Biochemist: The target is a solute-binding protein family 3/N-terminal domain-containing protein from Rhodospirillales: MIKTLFCGWLFCFLTLGNVSALEFYTEDFPPYNYMEGKELKGIGPNIIRELSKEVGEEPKITVLPWARAYKYAQEIPEVGIFSIVRTPKREDVFHWVGPLYTVRIGLYAEKANKHLYQGTNEENLDQARKVGNIAVQLGGAGEELLTTLRFQNLNKIVNVNKAMFLLLKGRYDLLETSDAYMSYMAKEEGISVDVVSEIALIGQYDMYLAFSKSTPLEVVQKWQDALDRLRQRQSVGNPS

The starting binder is a nanobody, numbered sequentially: EVQLVESGGGLVQAGGSLRLSCVASGITISNYGMAWYRQPPGNERDWVATIANVATAYADSVKGRFTVSRDNAKNTLYLQMNSLEPEDTATYYCWDDDRKIWGQGTLVTVSS

The predicted pose of the binder on its target:
Amino acid sequence: MIKTLFCGWLFCFLTLGNVSALEFYTEDFPPYNYMEGKELKGIGPNIIRELSKEVGEEPKITVLPWARAYKYAQEIPEVGIFSIVRTPKREDVFHWVGPLYTVRIGLYAEKANKHLYQGTNEENLDQARKVGNIAVQLGGAGEELLTTLRFQNLNKIVNVNKAMFLLLKGRYDLLETSDAYMSYMAKEEGISVDVVSEIALIGQYDMYLAFSKSTPLEVVQKWQDALDRLRQRQSVGNPS
Amino acid sequence: EVQLVESGGGLVQAGGSLRLSCVASGITISNYGMAWYRQPPGNERDWVATIANVATAYADSVKGRFTVSRDNAKNTLYLQMNSLEPEDTATYYCWDDDRKIWGQGTLVTVSS
């Protein structure tokens, strides 16, 4: 009876031990992070789930408008935001884990028009400045980059889900998008990616997980170590 | 103190080359937009070149002669200027577009 009572109480106390879920925020940005029905999909959530398994936690991920996600990650103790670019302005705002993945942002033409872009990246960008219009996602990183690169022919679009179709119908001369988003649009529109070609690269961004500044550094390091192990396994078991 | 400090200016013969450096202190050089501008004597400041992430842009007057580059490990922006012409004579300024900061300038004089 005494041995069973001690073991019983020890097990009850041990079973009251906690798995504490860290909260994570991100935006709706297919194919990186997005809701498909009630299912959260994308490159970002998949990596966060894999890291959570490595650290022994159940993640709670909330999709919010970016401005709110960003505000919450600054103000709420011990939370994370992911699929975020690490910039000088943000460097001291967060503790960083990553990079998680890379976004390649380019300009795309119909394949039949690729012959107009036979130069260096710089020469192709100069040719792109001369076209009638370039479709860009309103408020996206590509719009910012092209503005900084002194483009004057940007047509800002809200409905990016038909952008590839509109390019092929000649509504735009070029489309700004990422490589992953081009593939996503092609699949969603039932169009082969082979009907378009990247004619210039404008951006390449490493995307991170960032923890609120209040997050203990040992927690941040635990997640970085988990990412390093994941990368090592991918490099050995599935290189490239 | 946050500064951008240019160097490498001087007197050069037409057809010559110079390499300008812009070293940042108190800040990390932006991975977004860094630029070179120039102010010819008695004139307004003119855009020369921009580097933004992986892409570059150049004013028509310098294309093929000037190259902008960035070394983040050295916290330095460069402007390689080749085939210099007297019209390239100006004070050259480094610009951080993200932070809206000017450097103090370095004088380049190209003689005939």
């Amino acid at each position: 009876m005494i041995k069973t009572l001690f073991c019983g109480w020890l097990f009850c106390f041990l079973t009251l031990g906690n798995v504490s879920a860290l909260e994570f925020y991100t935006e709706d940005f297919p194919p990186y992070n997005y809701m498909e029905g009630k299912e959260l999909k994308g490159i970002g959530p998949n990596i966060i789930r894999e890291l959570s398994k490595e650290v022994g936690e159940e993640p709670k991920i909330t999709v919010l408008p970016w401005a709110r996600a960003y505000k919450y990650a600054q103000e709420i103790p011990e939370v994370g935001i992911f699929s975020i670019v690490r910039t000088p302005k943000r460097e001291d705002v967060f503790h960083w884990v990553g990079p998680l993945y890379t976004v390649r942002i380019g300009l795309y033409a119909e394949k039949a028009n690729k012959h107009l872009y036979q130069g260096t990246n710089e020469e192709n960008l100069d040719q792109a400045r001369k076209v009638g219009n370039i479709a860009v996602q309103l408020g996206g990183a590509g719009e910012e980059l092209l503005t900084t690169l002194r483009f004057q022919n940007l047509n800002k679009i809200v409905n990016v889900n038909k952008a590839m179709f509109l390019l092929l119908k000649g509504r735009y001369d070029l489309l700004e998008t990422s490589d992953a988003y081009m593939s996503y649009m092609a699949k969603e529109e039932g169009i082969s990616v082979d009907v378009v070609s990247e004619i210039a690269l404008i951006g390449q961004y490493d995307m991170y997980l960032a923890f609120s500044k209040s997050t203990p550094l040992e927690v941040v390091q635990k997640w970085q170590d988990a990412l390093d192990r994941l990368r090592q396994r991918q490099s050995v078991g599935n290189p490239s | 103190e946050v500064q951008l400090v240019e160097s490498g200016g001087g007197l050069v013969q037409a057809g010559g080359s110079l390499r300008l450096s812009c070293v940042a202190s108190g800040i990390t050089i932006s991975n977004y937009g860094m630029a070179w501008y120039r102010q010819p004597p008695g004139n307004e400041r003119d855009w020369v070149a921009t580097i933004a992430n992986v892409a570059t842009a150049y004013a028509d007057s310098v294309k093929g002669r000037f190259t902008v580059s960035r070394d983040n490990a050295k916290n330095t922006l460069y402007l390689q200027m080749n085939s210099l012409e007297p019209e390239d004579t100006a004070t050259y300024y480094c610009w951080d577009d993200d932070r809206k900061i000017w450097g103090q300038g370095t004088l380049v004089t190209v003689s005939s």

How does it sit?

Structural biologist: Every structure and change in binding here is computed, not measured. The binder's CDR2 lies against the target's helical T148 and L149 and its L201–Y205 strand. CDR1 and CDR3 reach target T87 and P88, while framework W47 meets target R150 and K63 pairs with target D126.

Biochemist: Binder A52 rests on target T148 and L149. Would binding suffer with A52I?

Structural biologist: No, it is predicted to hold steady. Isoleucine adds target L145, but binder Y32 loses target Y205, perhaps cancelling the gain.

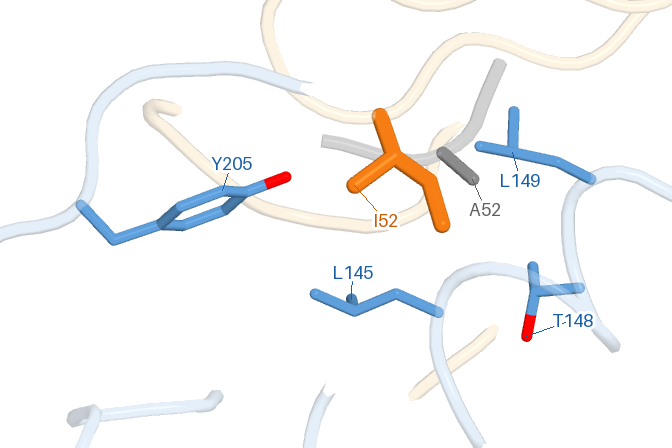
A52I near target L145, T148, L149 and Y205, with the old side chain gray, the new one orange and target residues blue. Each close-up shows one of several predicted models, with close polar atoms joined by dashes; the text goes by what most predictions agree on, which may be fewer bonds.

Biochemist: Binder D98, in CDR3, grazes target K89. Does D98I damage the interface?

Structural biologist: Yes, predicted binding suffers. Isoleucine lies against target P88 and E91, and contacts form elsewhere, so the contacts don't explain the loss.

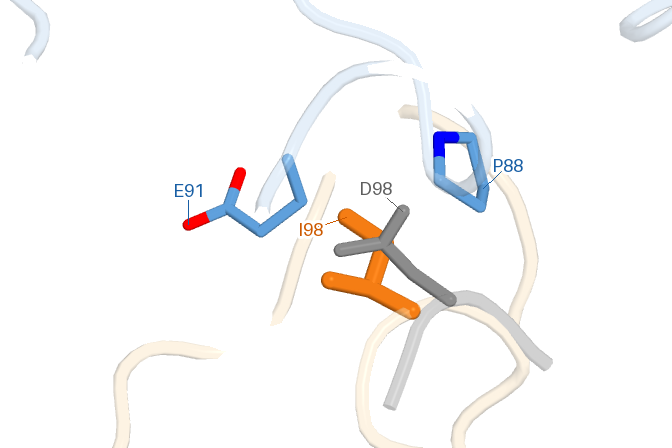
D98I beside target P88 and E91, with the old binder overlaid on the new pose.

Biochemist: Back at binder A52, against target T148 and L149, how does A52L fare?

Structural biologist: Better, by prediction, and it becomes the baseline. Leucine also reaches target L145, and hydrogen bonds appear from the backbones of binder N31 and A55 to target Y205 and I202, respectively. Isoleucine touches the same hydrophobic patch, so shape probably matters: branching farther from the backbone may let the loop settle better.

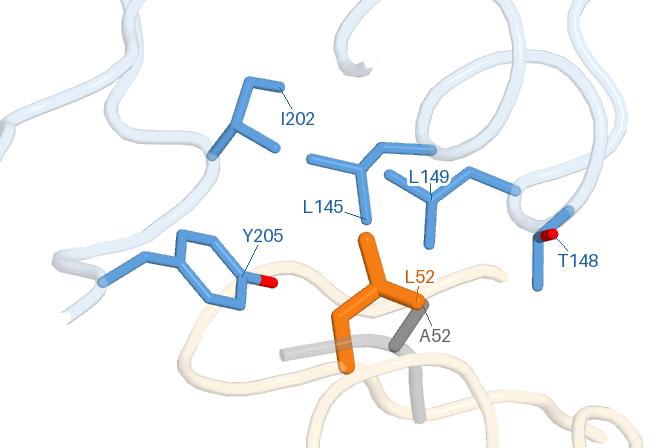
A52L with target L145, T148, L149, I202 and Y205.

Biochemist: In this baseline, binder T50 brushes target T148, and D98's backbone hydrogen-bonds to target K89. What is T50S/D98T likely to do?

Structural biologist: Likely nothing to binding. Serine skims target T148 and L149, and threonine meets P88 and E91. Binder N31 and Y32 gain hydrogen bonds to target D206, but N31's bond to Y205 and some packing disappear, apparently an even trade.

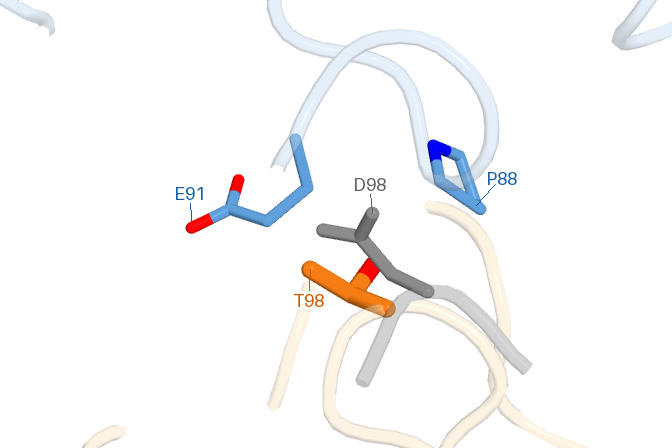
D98T near target P88 and E91, with the old binder superimposed on the new pose.

Biochemist: Binder N53 lies against target G203 and Y205 and hydrogen-bonds to Q204's backbone. Would N53G hurt?

Structural biologist: Yes, binding is expected to weaken. Glycine only brushes the strand, and binder V54 loses target G203. Removing the side chain probably costs a polar anchor and loosens the loop.

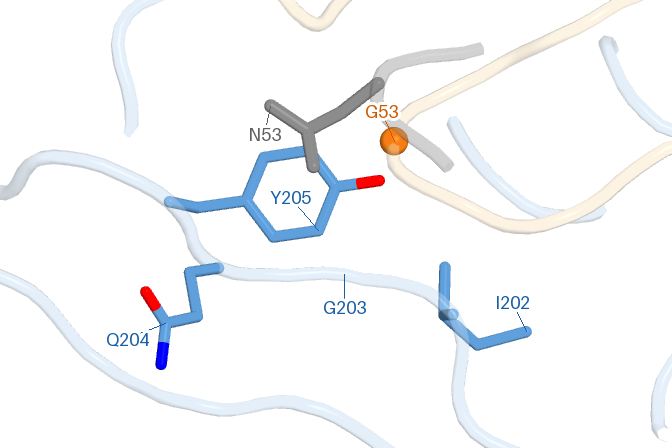
N53G along target I202, G203, Q204 and Y205.

Biochemist: Binder A55 touches target L149 and I202, sharing a backbone hydrogen bond with the latter. Is A55R damaging?

Structural biologist: Yes, predicted binding suffers badly. No reliable pose emerges. A long, charged side chain probably cannot fit where the backbones come so close.

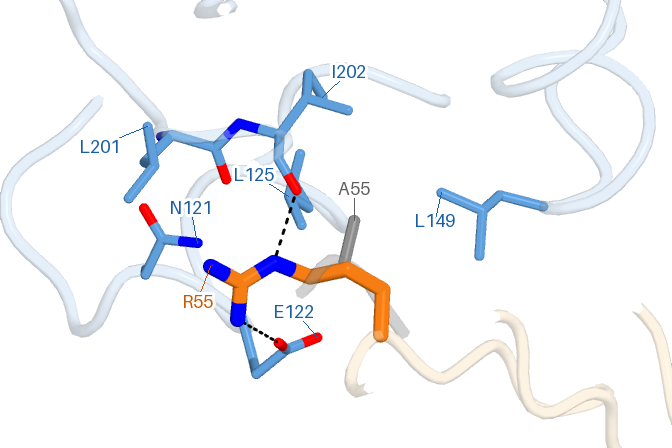
A55R among target N121, E122, L125, L149, L201 and I202.

Biochemist: Binder S30, in CDR1, has no lasting target contact. How does S30I compare with the baseline?

Structural biologist: It is predicted to fare worse. Isoleucine finds no partner either, while binder N31 and Y32 lose their contacts with target Y205, and V54 loses G203. The effect seems indirect, perhaps through CDR1's shape.

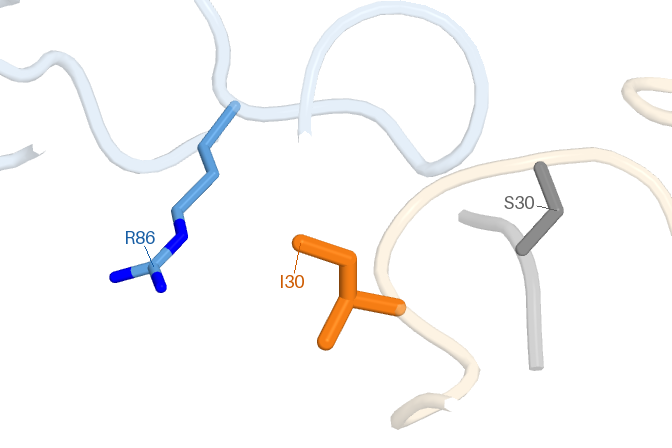
S30I and target R86, with the old binder overlaid on the new pose.

Biochemist: Binder A57, in CDR2, sits against target L149. What would A57W do to binding?

Structural biologist: Likely diminish it greatly. The variant has no dependable placement, plausibly because the bulky ring cannot fit beside target L149 and R129.

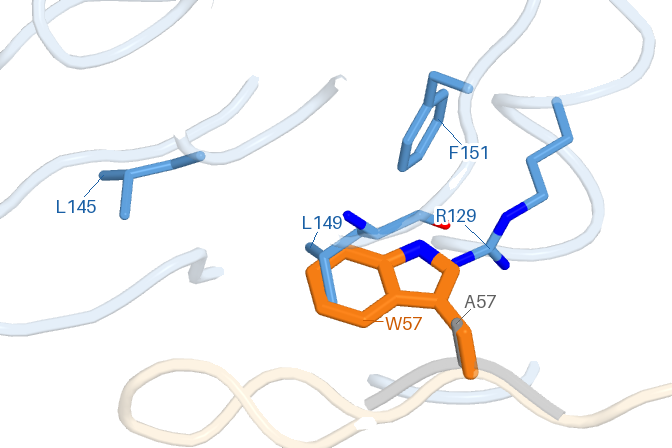
A57W, placed on the earlier design's pose, with target R129, L145, L149 and F151.

Biochemist: Binder R99, in CDR3, leans on target P88. Would binding suffer with R99K?

Structural biologist: No, it is predicted to improve, so this joins A52L in the baseline. Lysine makes no consistent target contact, leaving the gain unexplained.

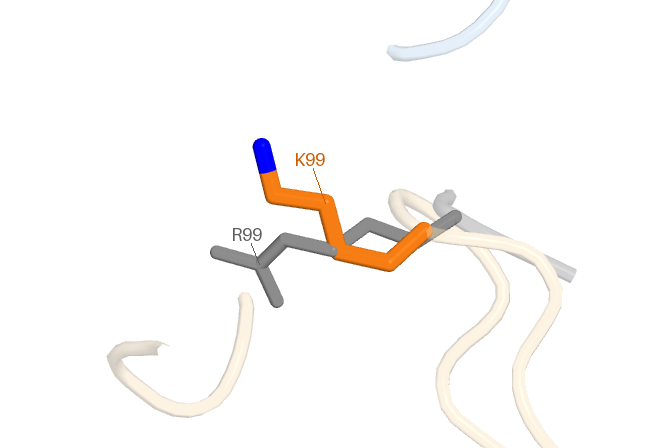
R99K, with the old binder overlaid on the new pose and no target residue close enough to draw.

Biochemist: Binder L52 covers target L145, T148 and L149. V54 touches target L201 and G203 and pairs backbones with I202. Does L52N/V54L harm the interface?

Structural biologist: Yes, severely in the prediction, and no convincing pose remains. Asparagine may suit the hydrophobic patch poorly, or leucine may disturb the strand pairing. This trial cannot separate them.

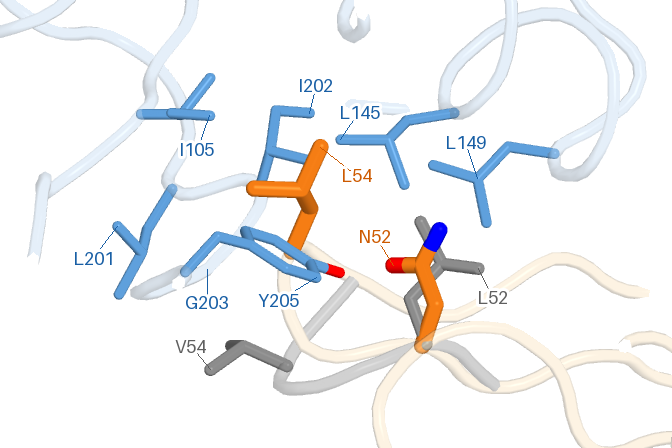
L52N/V54L, placed on the earlier design's pose, near target L145, L149, L201, I202, G203 and Y205.

Biochemist: Binder G33, in CDR1, just reaches target T148, and L52 covers that same helical patch. How does G33D/L52M fare?

Structural biologist: Far worse, as modelled. Methionine keeps leucine's partners and aspartate presses on target T148. However, binder N31 loses its bond to target Y205, and Y32 loses V85 and its bond to R86. Aspartate may displace CDR1, though either replacement could be responsible.

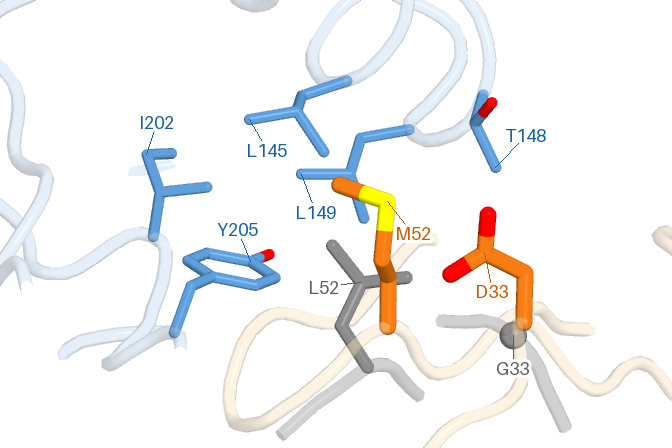
G33D/L52M with target L145, T148, L149, I202 and Y205.

Biochemist: Binder N53 now hydrogen-bonds to both target Q204 and Y205, besides touching G203. What is N53S likely to do?

Structural biologist: Likely leave binding about the same. Serine preserves those contacts, and binder N31 gains packing against target Y205. Given the glycine result, a small polar side chain seems sufficient.

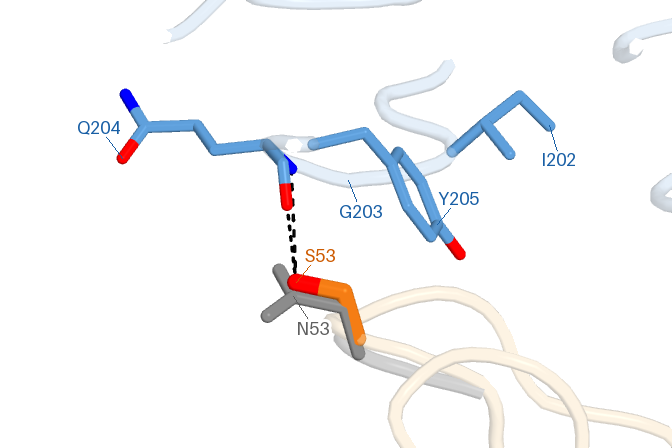
N53S along target I202, G203, Q204 and Y205.

Biochemist: Binder Y32 spans target V85 through P88 and Y205, hydrogen-bonding to R86's backbone. L52 holds the L145, T148 and L149 patch. Would Y32L/L52I weaken binding?

Structural biologist: Yes, the prediction is worse. Leucine at 32 loses target V85 and R86. Isoleucine keeps the patch and adds target Y205, but binder N31, N53 and V54 lose backbone hydrogen bonds. Both may contribute, since leucine lacks tyrosine's reach and hydroxyl, and A52I does not match A52L's predicted gain.

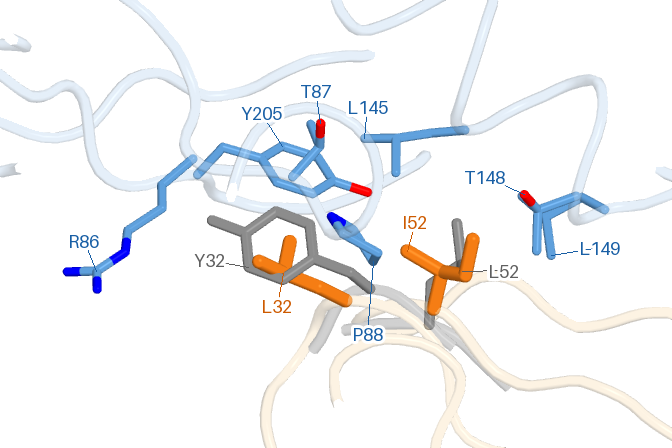
Y32L/L52I with target R86, T87, P88, L145, T148, L149 and Y205.

Biochemist: Binder A57 contacts target L149, and Y58 rests on target E122. Does A57D/Y58V damage the interface?

Structural biologist: No, it likely benefits binding, and both replacements enter the baseline. Aspartate forms salt bridges with target R129 and R150, despite the nearby negative D126. Valine keeps target E122, which binder T56 now hydrogen-bonds to. Charge pairing is a plausible reason, but neither replacement is isolated.

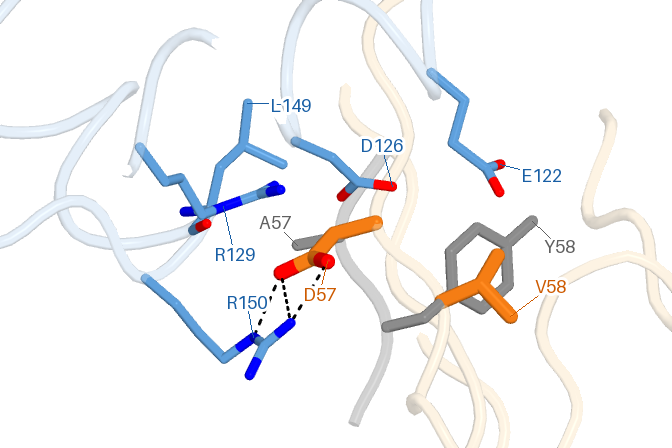
A57D/Y58V with target E122, D126, R129, L149 and R150.

Biochemist: Binder Y32 now touches target L145 as well as V85 through P88 and Y205, and D57 bridges the two arginines. How does Y32L/D57E compare?

Structural biologist: It is predicted to fare far worse. Glutamate keeps both salt bridges, while leucine gives up target V85, R86 and L145. That points toward the missing tyrosine, although the longer acid may also contribute.

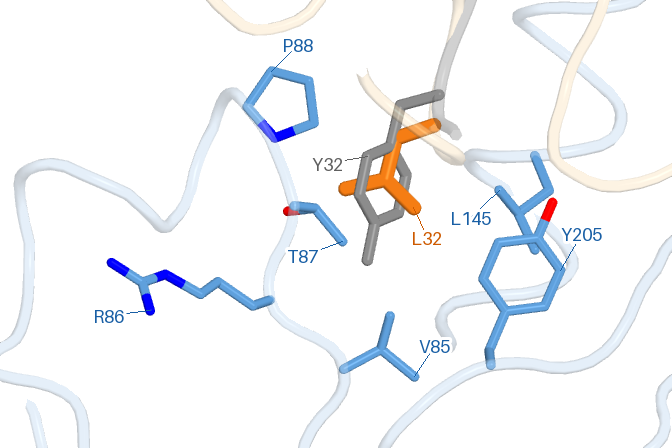
Y32L with target V85, R86, T87, P88, L145 and Y205.

Biochemist: Which design is best overall?

Structural biologist: A52L/A57D/Y58V/R99K, with a confidently modelled interface and far better predicted binding than the start: EVQLVESGGGLVQAGGSLRLSCVASGITISNYGMAWYRQPPGNERDWVATILNVATDVADSVKGRFTVSRDNAKNTLYLQMNSLEPEDTATYYCWDDDKKIWGQGTLVTVSS

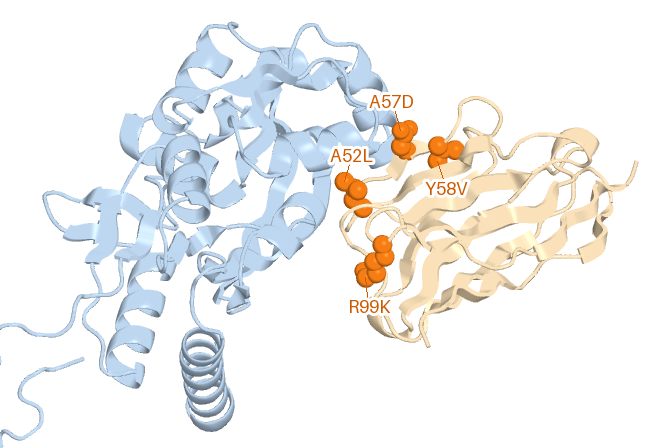
The final complex, with the target pale blue, the binder pale orange and the changed side chains as orange spheres.

Biochemist: What does this target want from a binder?

Structural biologist: The predictions favor leucine at binder 52 for the target's L145, T148 and L149 patch. Along the target strand, they favor asparagine or serine at 53, with V54 and A55 retained for backbone pairing with I202. Binder Y32 appears important across the target's V85–P88 loop and Y205, though it is never replaced alone. Aspartate at 57, alongside valine at 58, suits target R129 and R150, and lysine beats arginine at 99 for unclear reasons.

They disfavor arginine at binder 55, tryptophan at 57, glycine at 53 and isoleucine at 30 or 98. They also argue for caution with replacements that loosen CDR1's hold or the hydrogen bonds to the target strand, even when new contacts form.